# Substitutions in a minibinder for a Verrucomicrobiota nucleotidyltransferase

The target was a nucleotidyltransferase from Verrucomicrobiota.

Target sequence: MSGLRNVEEAAALLAAIAQAAEKRGLPFLLIGGLAVVEHGYGRTTDDMDLMIRRADQAAWIELFAALNYRPWQDGGSFMQFELATGKGTPLDIMLIGDETFSQLHAGAVRRTVLGVEVPLPNLSHLLALKFHAIRHTRGSRGMKDMGDVASLIEVNHVDVTTPEFRELCDKYGTAELYDYCQRNYGGKN

Starting binder: MREKLLKLFEKFKENGNSPELEEMFEDILSELDPIAQILFDNFRYHLEQGEYDIAEFYLKDLIEAL

Backbone model:
Amino acid sequence: MSGLRNVEEAAALLAAIAQAAEKRGLPFLLIGGLAVVEHGYGRTTDDMDLMIRRADQAAWIELFAALNYRPWQDGGSFMQFELATGKGTPLDIMLIGDETFSQLHAGAVRRTVLGVEVPLPNLSHLLALKFHAIRHTRGSRGMKDMGDVASLIEVNHVDVTTPEFRELCDKYGTAELYDYCQRNYGGKN
Amino acid sequence: MREKLLKLFEKFKENGNSPELEEMFEDILSELDPIAQILFDNFRYHLEQGEYDIAEFYLKDLIEAL
């Protein structure tokens, strides 16, 4: 990635998605870097990440097509979309089962992101998602996710010394992540 | 729960998708937190599609998490 995306473009895209999803009765959760912005400190991200119900996949493909986004990768449990007519904000879509989505959505918080009211995972769920991403990712993407975790811990005053935090790291993260958190946040601050 | 998942994995390896395997799904899903449920849902989806290598990946990932 060569730099920051145009914030106005991302805001317009999110507004269009939220508006179209409401009209079509399609629930979603905003995840990834933009969800970190609303739980942590502000930063821009190069892409937009959504979580949707797998059963809604066809309807979402139609929604994105109306916005000139086409799928370029379909892994079954995830999809990636790109603007068909030029460069735009990439869309990364996680598809999950209806019951699991309902539980995550029931726990979600609504926040204003880029001027748009959208549902986000709560802090605990967002941390778990980031831990899992760190576990399975290498290189610069992994470093971004580590920065996101640090932001979430700092802004929300997460107590990394609790058994609950250790369990979260054991389940979804790595020993290295846990050790980093203990060294940097395990005392004061 | 790890013990239940290991038994599920054993049955999956023996018979692939089967009614016996499916009988275990609801009990397992009810005991998982929502993030672990994502991994289990991915296993079930790919199992239903007949994509056993991908299904196995997700089940192993879930077992390692527990």

All structures and binding effects described here were computed, not measured.

## Binder helices 3 and 4

With the starting binder as the template, the first variant changed Ile35 to Arg and Asp41 to His, and it ranked worse. Neither design could be placed reliably on the target, so no contacts explained the effect of these helix 3 substitutions.

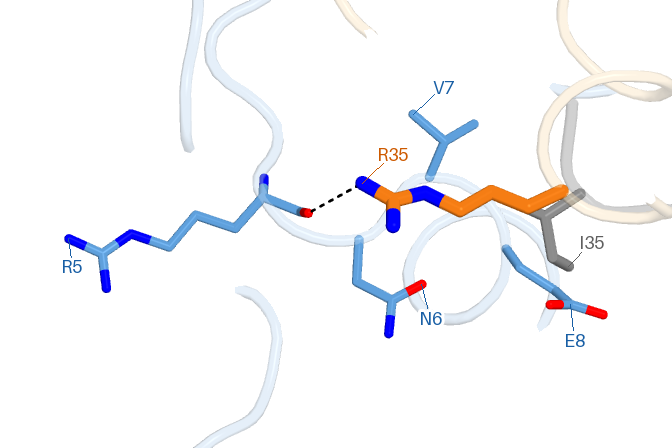
Binder Ile35 to Arg near target Arg5, Asn6, Val7 and Glu8, with the old binder overlaid on the new pose (old side chain gray, new orange, target blue). Dashes in these pictures mark polar contacts in a single prediction; some don't hold up in repeat predictions, and the text doesn't count them.

Asp41 to Asn, paired with Asp61 to Ser in helix 4, scored below the template. Two negative charges were gone, and the binding mode remained uncertain.

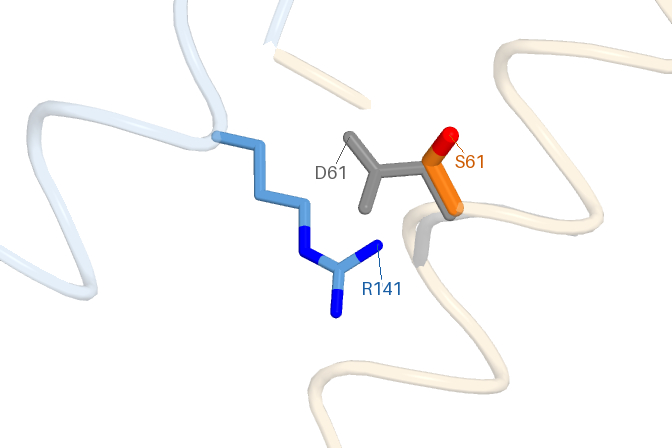
Binder Asp61 to Ser near target Arg141, with the old binder overlaid on the new pose.

Combining Asp41 to Met with Leu66 to Ala, at the C-terminus, had a negative predicted effect. Again there was no dependable interface to interpret.

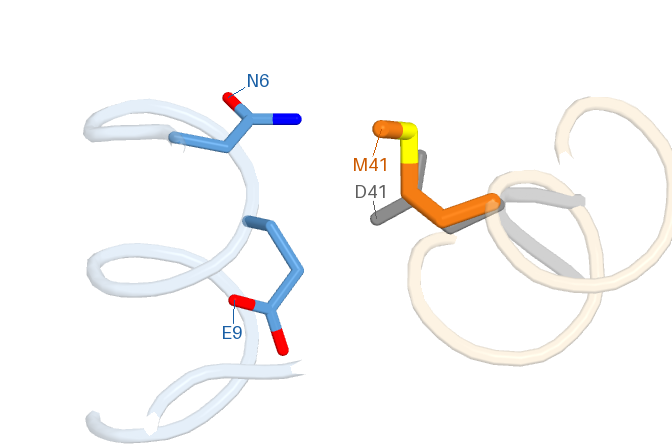
Binder Asp41 to Met near target Asn6 and Glu9, with the old binder overlaid on the new pose.

Lys60 to Glu and Glu64 to Asp left the ranking essentially unchanged. Making helix 4 more acidic did not settle the binder's position, and the template was retained.

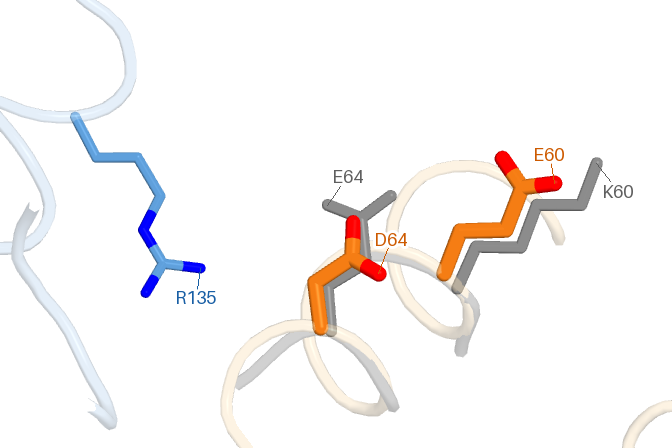
Binder Lys60 to Glu and Glu64 to Asp, with target Arg135.

## Around target Thr100 and Lys171

A variant with Leu29 to His in helix 2 and Arg44 to Lys in helix 3 scored far above the template and replaced it. The binder now had a well-defined position, with His29 hydrogen bonding to target Thr100 and Lys44 making no persistent contact. Histidine can pair with a threonine hydroxyl as leucine cannot, which offered a plausible explanation, but neither substitution was tested alone.

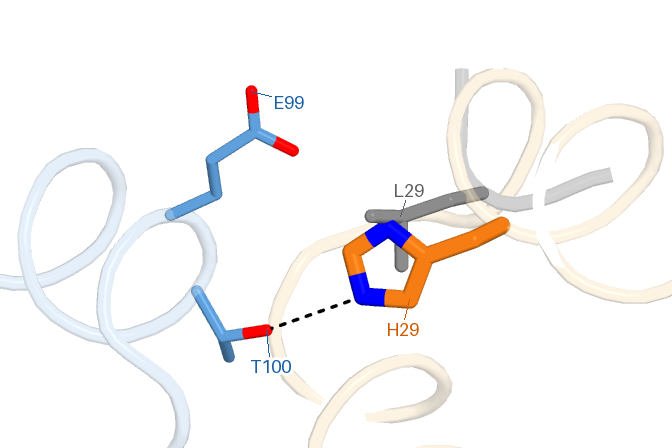
Binder Leu29 to His beside target Glu99 and Thr100.

With Tyr58 to Leu and Ala65 to Ser, both in helix 4, the modelled interface deteriorated sharply. Tyr58 had hydrogen bonded to target Ser77, and Ala65 had rested against target Lys171, whereas the variant had no reliable placement. Removing the tyrosine hydroxyl or making a packing position polar could each have been responsible.

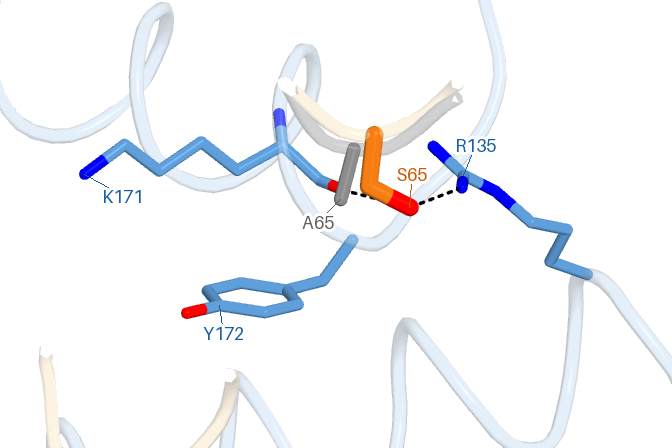
Binder Ala65 to Ser, with target Arg135, Lys171 and Tyr172.

Phe57 to Tyr and Ala65 to Leu, in the same helix, ranked better and were carried forward. Position 65 moved its packing from target Lys171 to Tyr172, whose aromatic ring suits a larger hydrophobic partner. That gain may have outweighed two losses: Tyr57 only grazed target His136, where Phe57 had packed, and binder Asp61 gave up a salt bridge to target Arg135.

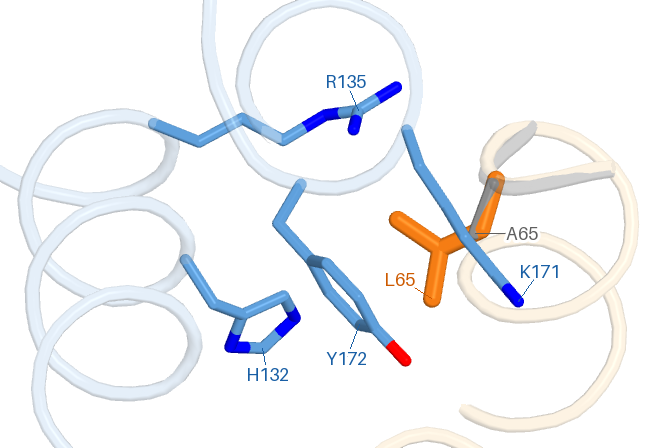
Binder Ala65 to Leu among target His132, Arg135, Lys171 and Tyr172.

## Binder helix 3 and the residues leading into it

The predicted effect of Pro34 to Arg with Asp41 to Ala was strongly negative. Pro34 had lain against target Gln103 and Leu104, and Asp41 had hydrogen bonded to target Thr100. The pose became uncertain, perhaps because a long, charged arginine fitted the proline site poorly, or because alanine could not keep the hydrogen bond.

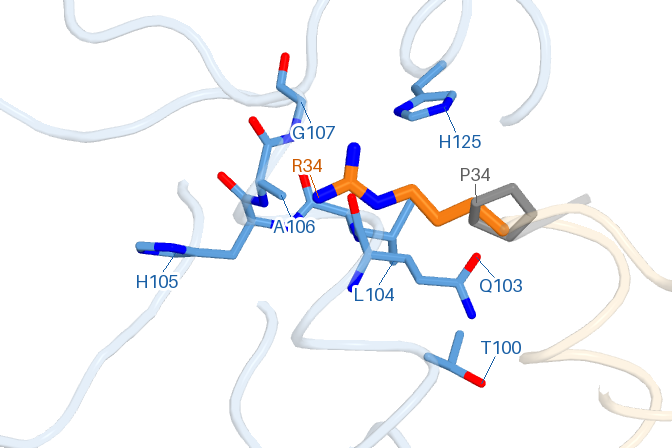
Binder Pro34 to Arg near target Gln103, Leu104 and His125, with the variant overlaid on the earlier pose.

Changing Asp33 to Ser, in the loop before helix 3, and Asp41 to Ser gave a variant that scored far below the template. Asp33 had formed a salt bridge with target Lys171 and a hydrogen bond with target Tyr172. The variant could not be positioned reliably, and short, neutral serines probably could not replace those links or the one from Asp41 to target Thr100.

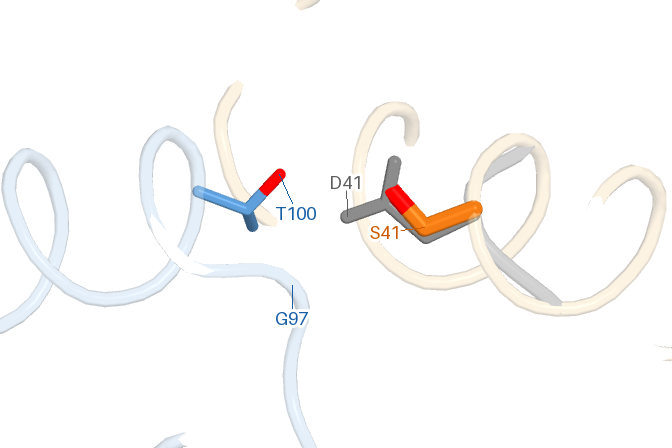
Binder Asp41 to Ser near target Gly97 and Thr100, with the variant overlaid on the earlier pose.

His29 to Ile plus Asp41 to Arg ranked much worse. Both original residues had hydrogen bonded to target Thr100, and His29 had also leaned on target Glu99. Isoleucine has no polar side-chain group and arginine reversed the charge, so disruption of this polar cluster may explain why no clear binding mode remained.

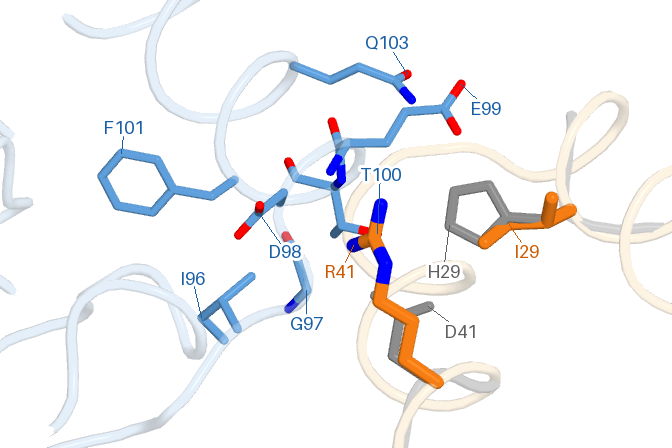
Binder His29 to Ile and Asp41 to Arg near target Gly97, Glu99 and Thr100, with the variant overlaid on the earlier pose.

## The binder's C-terminal end and neighbouring helices

When Tyr57 to Met was combined with Asp61 to Pro, the modelled interface deteriorated badly. Met57 lost the faint contact with target His136. Asp61 had hydrogen bonded to target His132 and His136, which proline merely brushed. Binder Asp41 gained a hydrogen bond to the backbone of target Gly97, but the backbone of binder Ala36 lost one to target Tyr172. Besides removing the carboxylate, proline may have distorted helix 4.

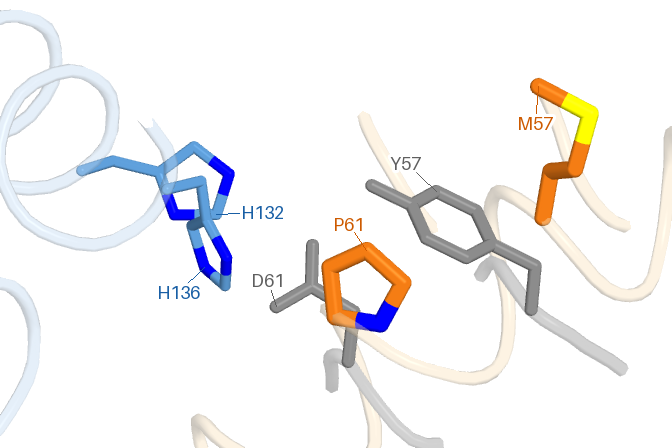
Binder Tyr57 to Met and Asp61 to Pro beside target His132 and His136.

Gln37 to Arg in helix 3, together with Leu65 to Ala, scored far below the template. Arg37 gained a salt bridge to target Glu99 and kept the hydrogen bond to target Gln103, but binder positions 37 and 29 both stopped hydrogen bonding to target Thr100. Ala65 packed against target Lys171 instead of Tyr172. Binder Asp61 regained its salt bridge to target Arg135 and binder Leu66 settled against target Lys171, yet the gains apparently did not cover the losses.

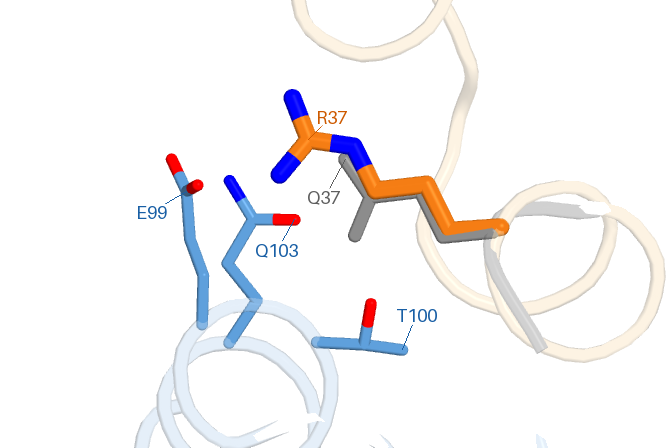
Binder Gln37 to Arg beside target Glu99, Thr100 and Gln103.

Glu64 to Asp with Leu66 to Phe had a positive predicted effect, and this variant became the template. Glu64 had scarcely reached target Arg135, whereas Asp64 hydrogen bonded to it through the binder backbone. Phe66 turned a glancing contact with target Lys171 into packing, plausibly because a broad ring suits the hydrocarbon part of lysine. Either substitution could have supplied the benefit.

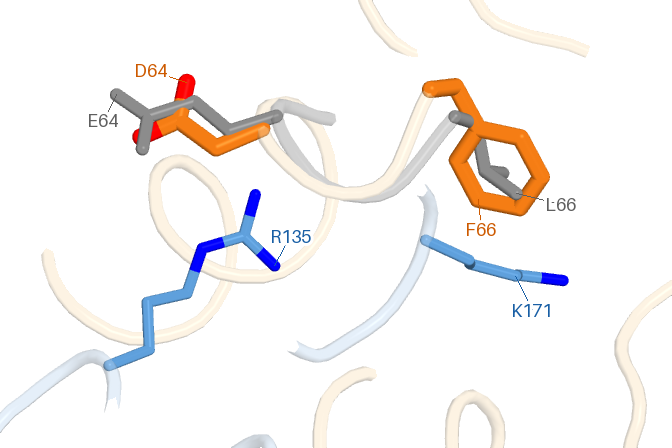
Binder Glu64 to Asp and Leu66 to Phe beside target Arg135 and Lys171.

A variant carrying Leu21 to Val in helix 2 and Leu65 to Asp ranked far worse. Position 21 had no lasting target contact in either form. Asp65 exchanged leucine's packing against target Lys171 and Tyr172 for a salt bridge to target Arg135. Binder His46, Asp61 and Asp64 lost hydrogen bonds to target Ser77, His132 and Arg135, respectively, although binder Asp41 gained one to the backbone of target Gly97.

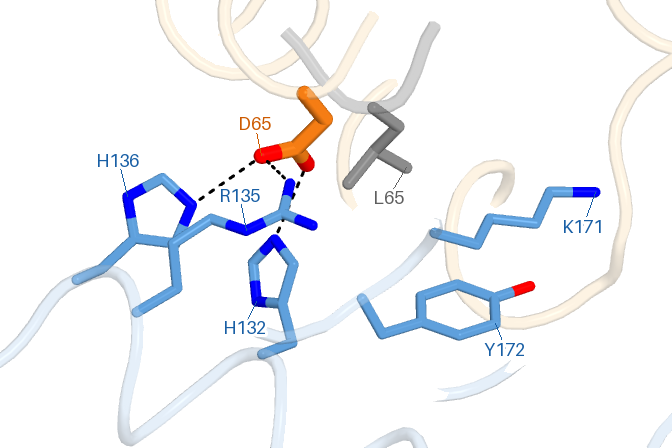
Binder Leu65 to Asp among target His132, Arg135, His136, Lys171 and Tyr172.

Pairing Phe25 to Tyr in helix 2 with Leu65 to Asp also made the modelled interface deteriorate greatly. Neither residue at position 25 engaged the target consistently, and Asp65 made the same exchange. The bond to target Gly97 appeared again, binder His46 and Asp61 lost the same hydrogen bonds, and binder Ile38 came away from target Leu104. The repetition pointed toward Asp65, though the helix 2 substitutions might have affected the binder's own fold.

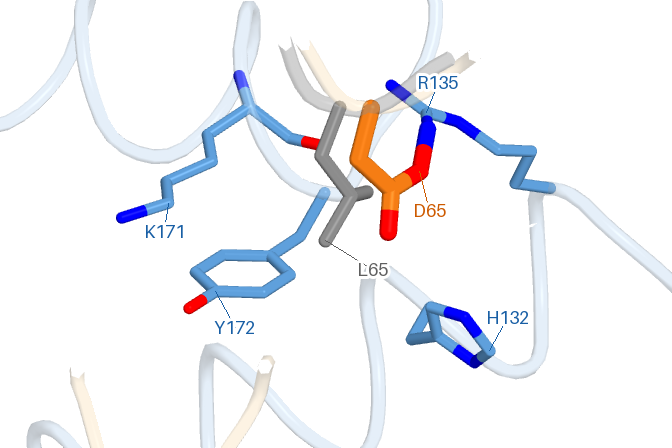
Binder Leu65 to Asp with target His132, Arg135, Lys171 and Tyr172.

For Ala36 to Leu and Asn42 to Ser in helix 3, the predicted effect was heavily negative. The backbone of Ala36 had hydrogen bonded to target Tyr172, and Asn42 had sat against target Ser77. The variant lacked a dependable pose, possibly because leucine crowded a close approach or serine offered too little surface.

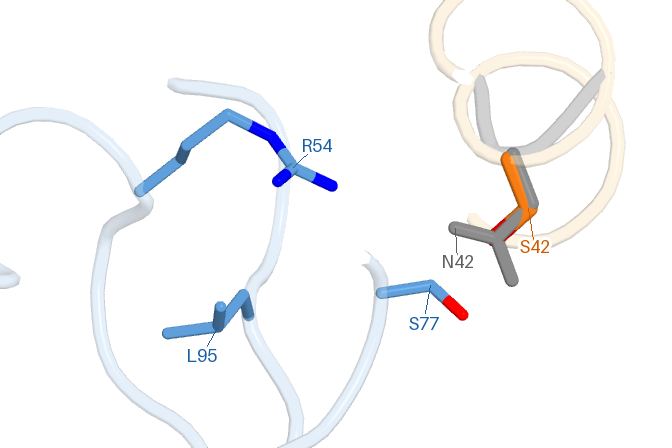
Binder Asn42 to Ser near target Arg54, Ser77 and Leu95, with the variant overlaid on the earlier pose.

Asp61 to Ser with Leu65 to Asp scored far below the template. Ser61 kept neither hydrogen bond to target His132 and His136, while Asp65 bonded to target His132 and Arg135 in place of packing against Lys171 and Tyr172. Binder His46 gained contact with target Gly76, but the binder lost its backbone hydrogen bonds from Ala36 and Asp64, along with Ile38's packing against target Leu104. Polar links again seemed a poor replacement for leucine.

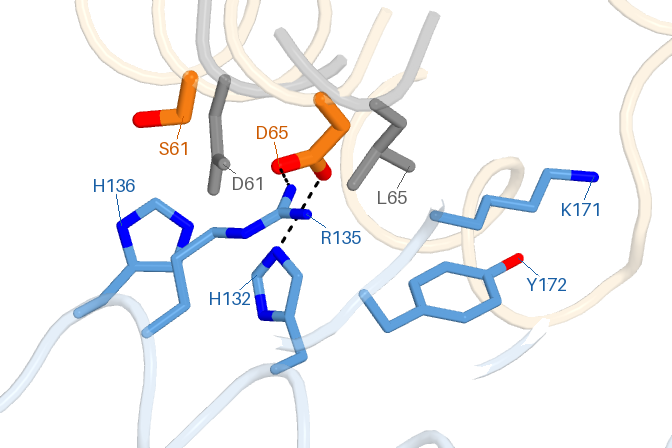
Binder Asp61 to Ser and Leu65 to Asp among target His132, Arg135, His136, Lys171 and Tyr172.

## The whole interface

The best design ranked far better than the start and carried Leu29 to His, Arg44 to Lys, Phe57 to Tyr, Glu64 to Asp, Ala65 to Leu and Leu66 to Phe.

Final binder: MREKLLKLFEKFKENGNSPELEEMFEDIHSELDPIAQILFDNFKYHLEQGEYDIAEYYLKDLIDLF

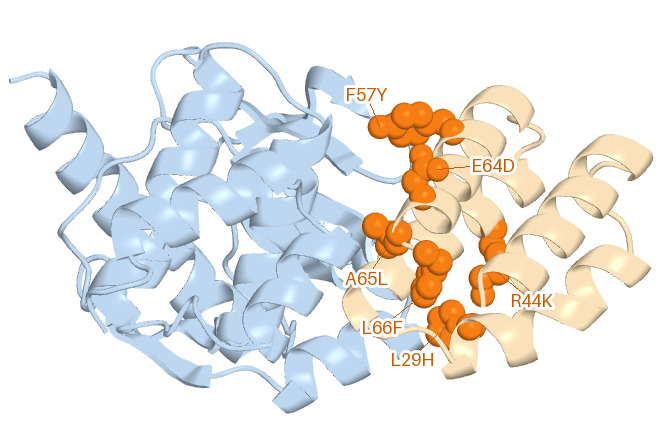
The final complex, with the target pale blue, the binder pale orange and side chains that differ from the start as orange spheres.

Because substitutions came in pairs, preferences at single positions remained inferences. Around target Thr100, the predictions favored hydrogen-bonding side chains: binder His29, Gln37 and Asp41. Beside them, nonpolar binder Pro34, Ile35 and Ile38 covered a largely hydrophobic target surface that included Met94, Ile96, Leu104, Ala128 and Leu129. Binder Asn42, His46 and Tyr58 offered polar groups around target Ser77, while binder Tyr45 lay against target Arg54 and Gly76.

At target Lys171 and Tyr172, the predictions favored an acidic residue at binder position 33, a small one at 36, and bulky hydrophobic ones at 65 and 66. Nearby, they favored binder Asp61 facing target His132 and His136.

They disfavored variants that put a polar or acidic residue at binder position 65, proline or serine at 61, or arginine at 34, 37 or 41. Variants that gained a salt bridge while giving up packing against target Tyr172 consistently ranked far worse.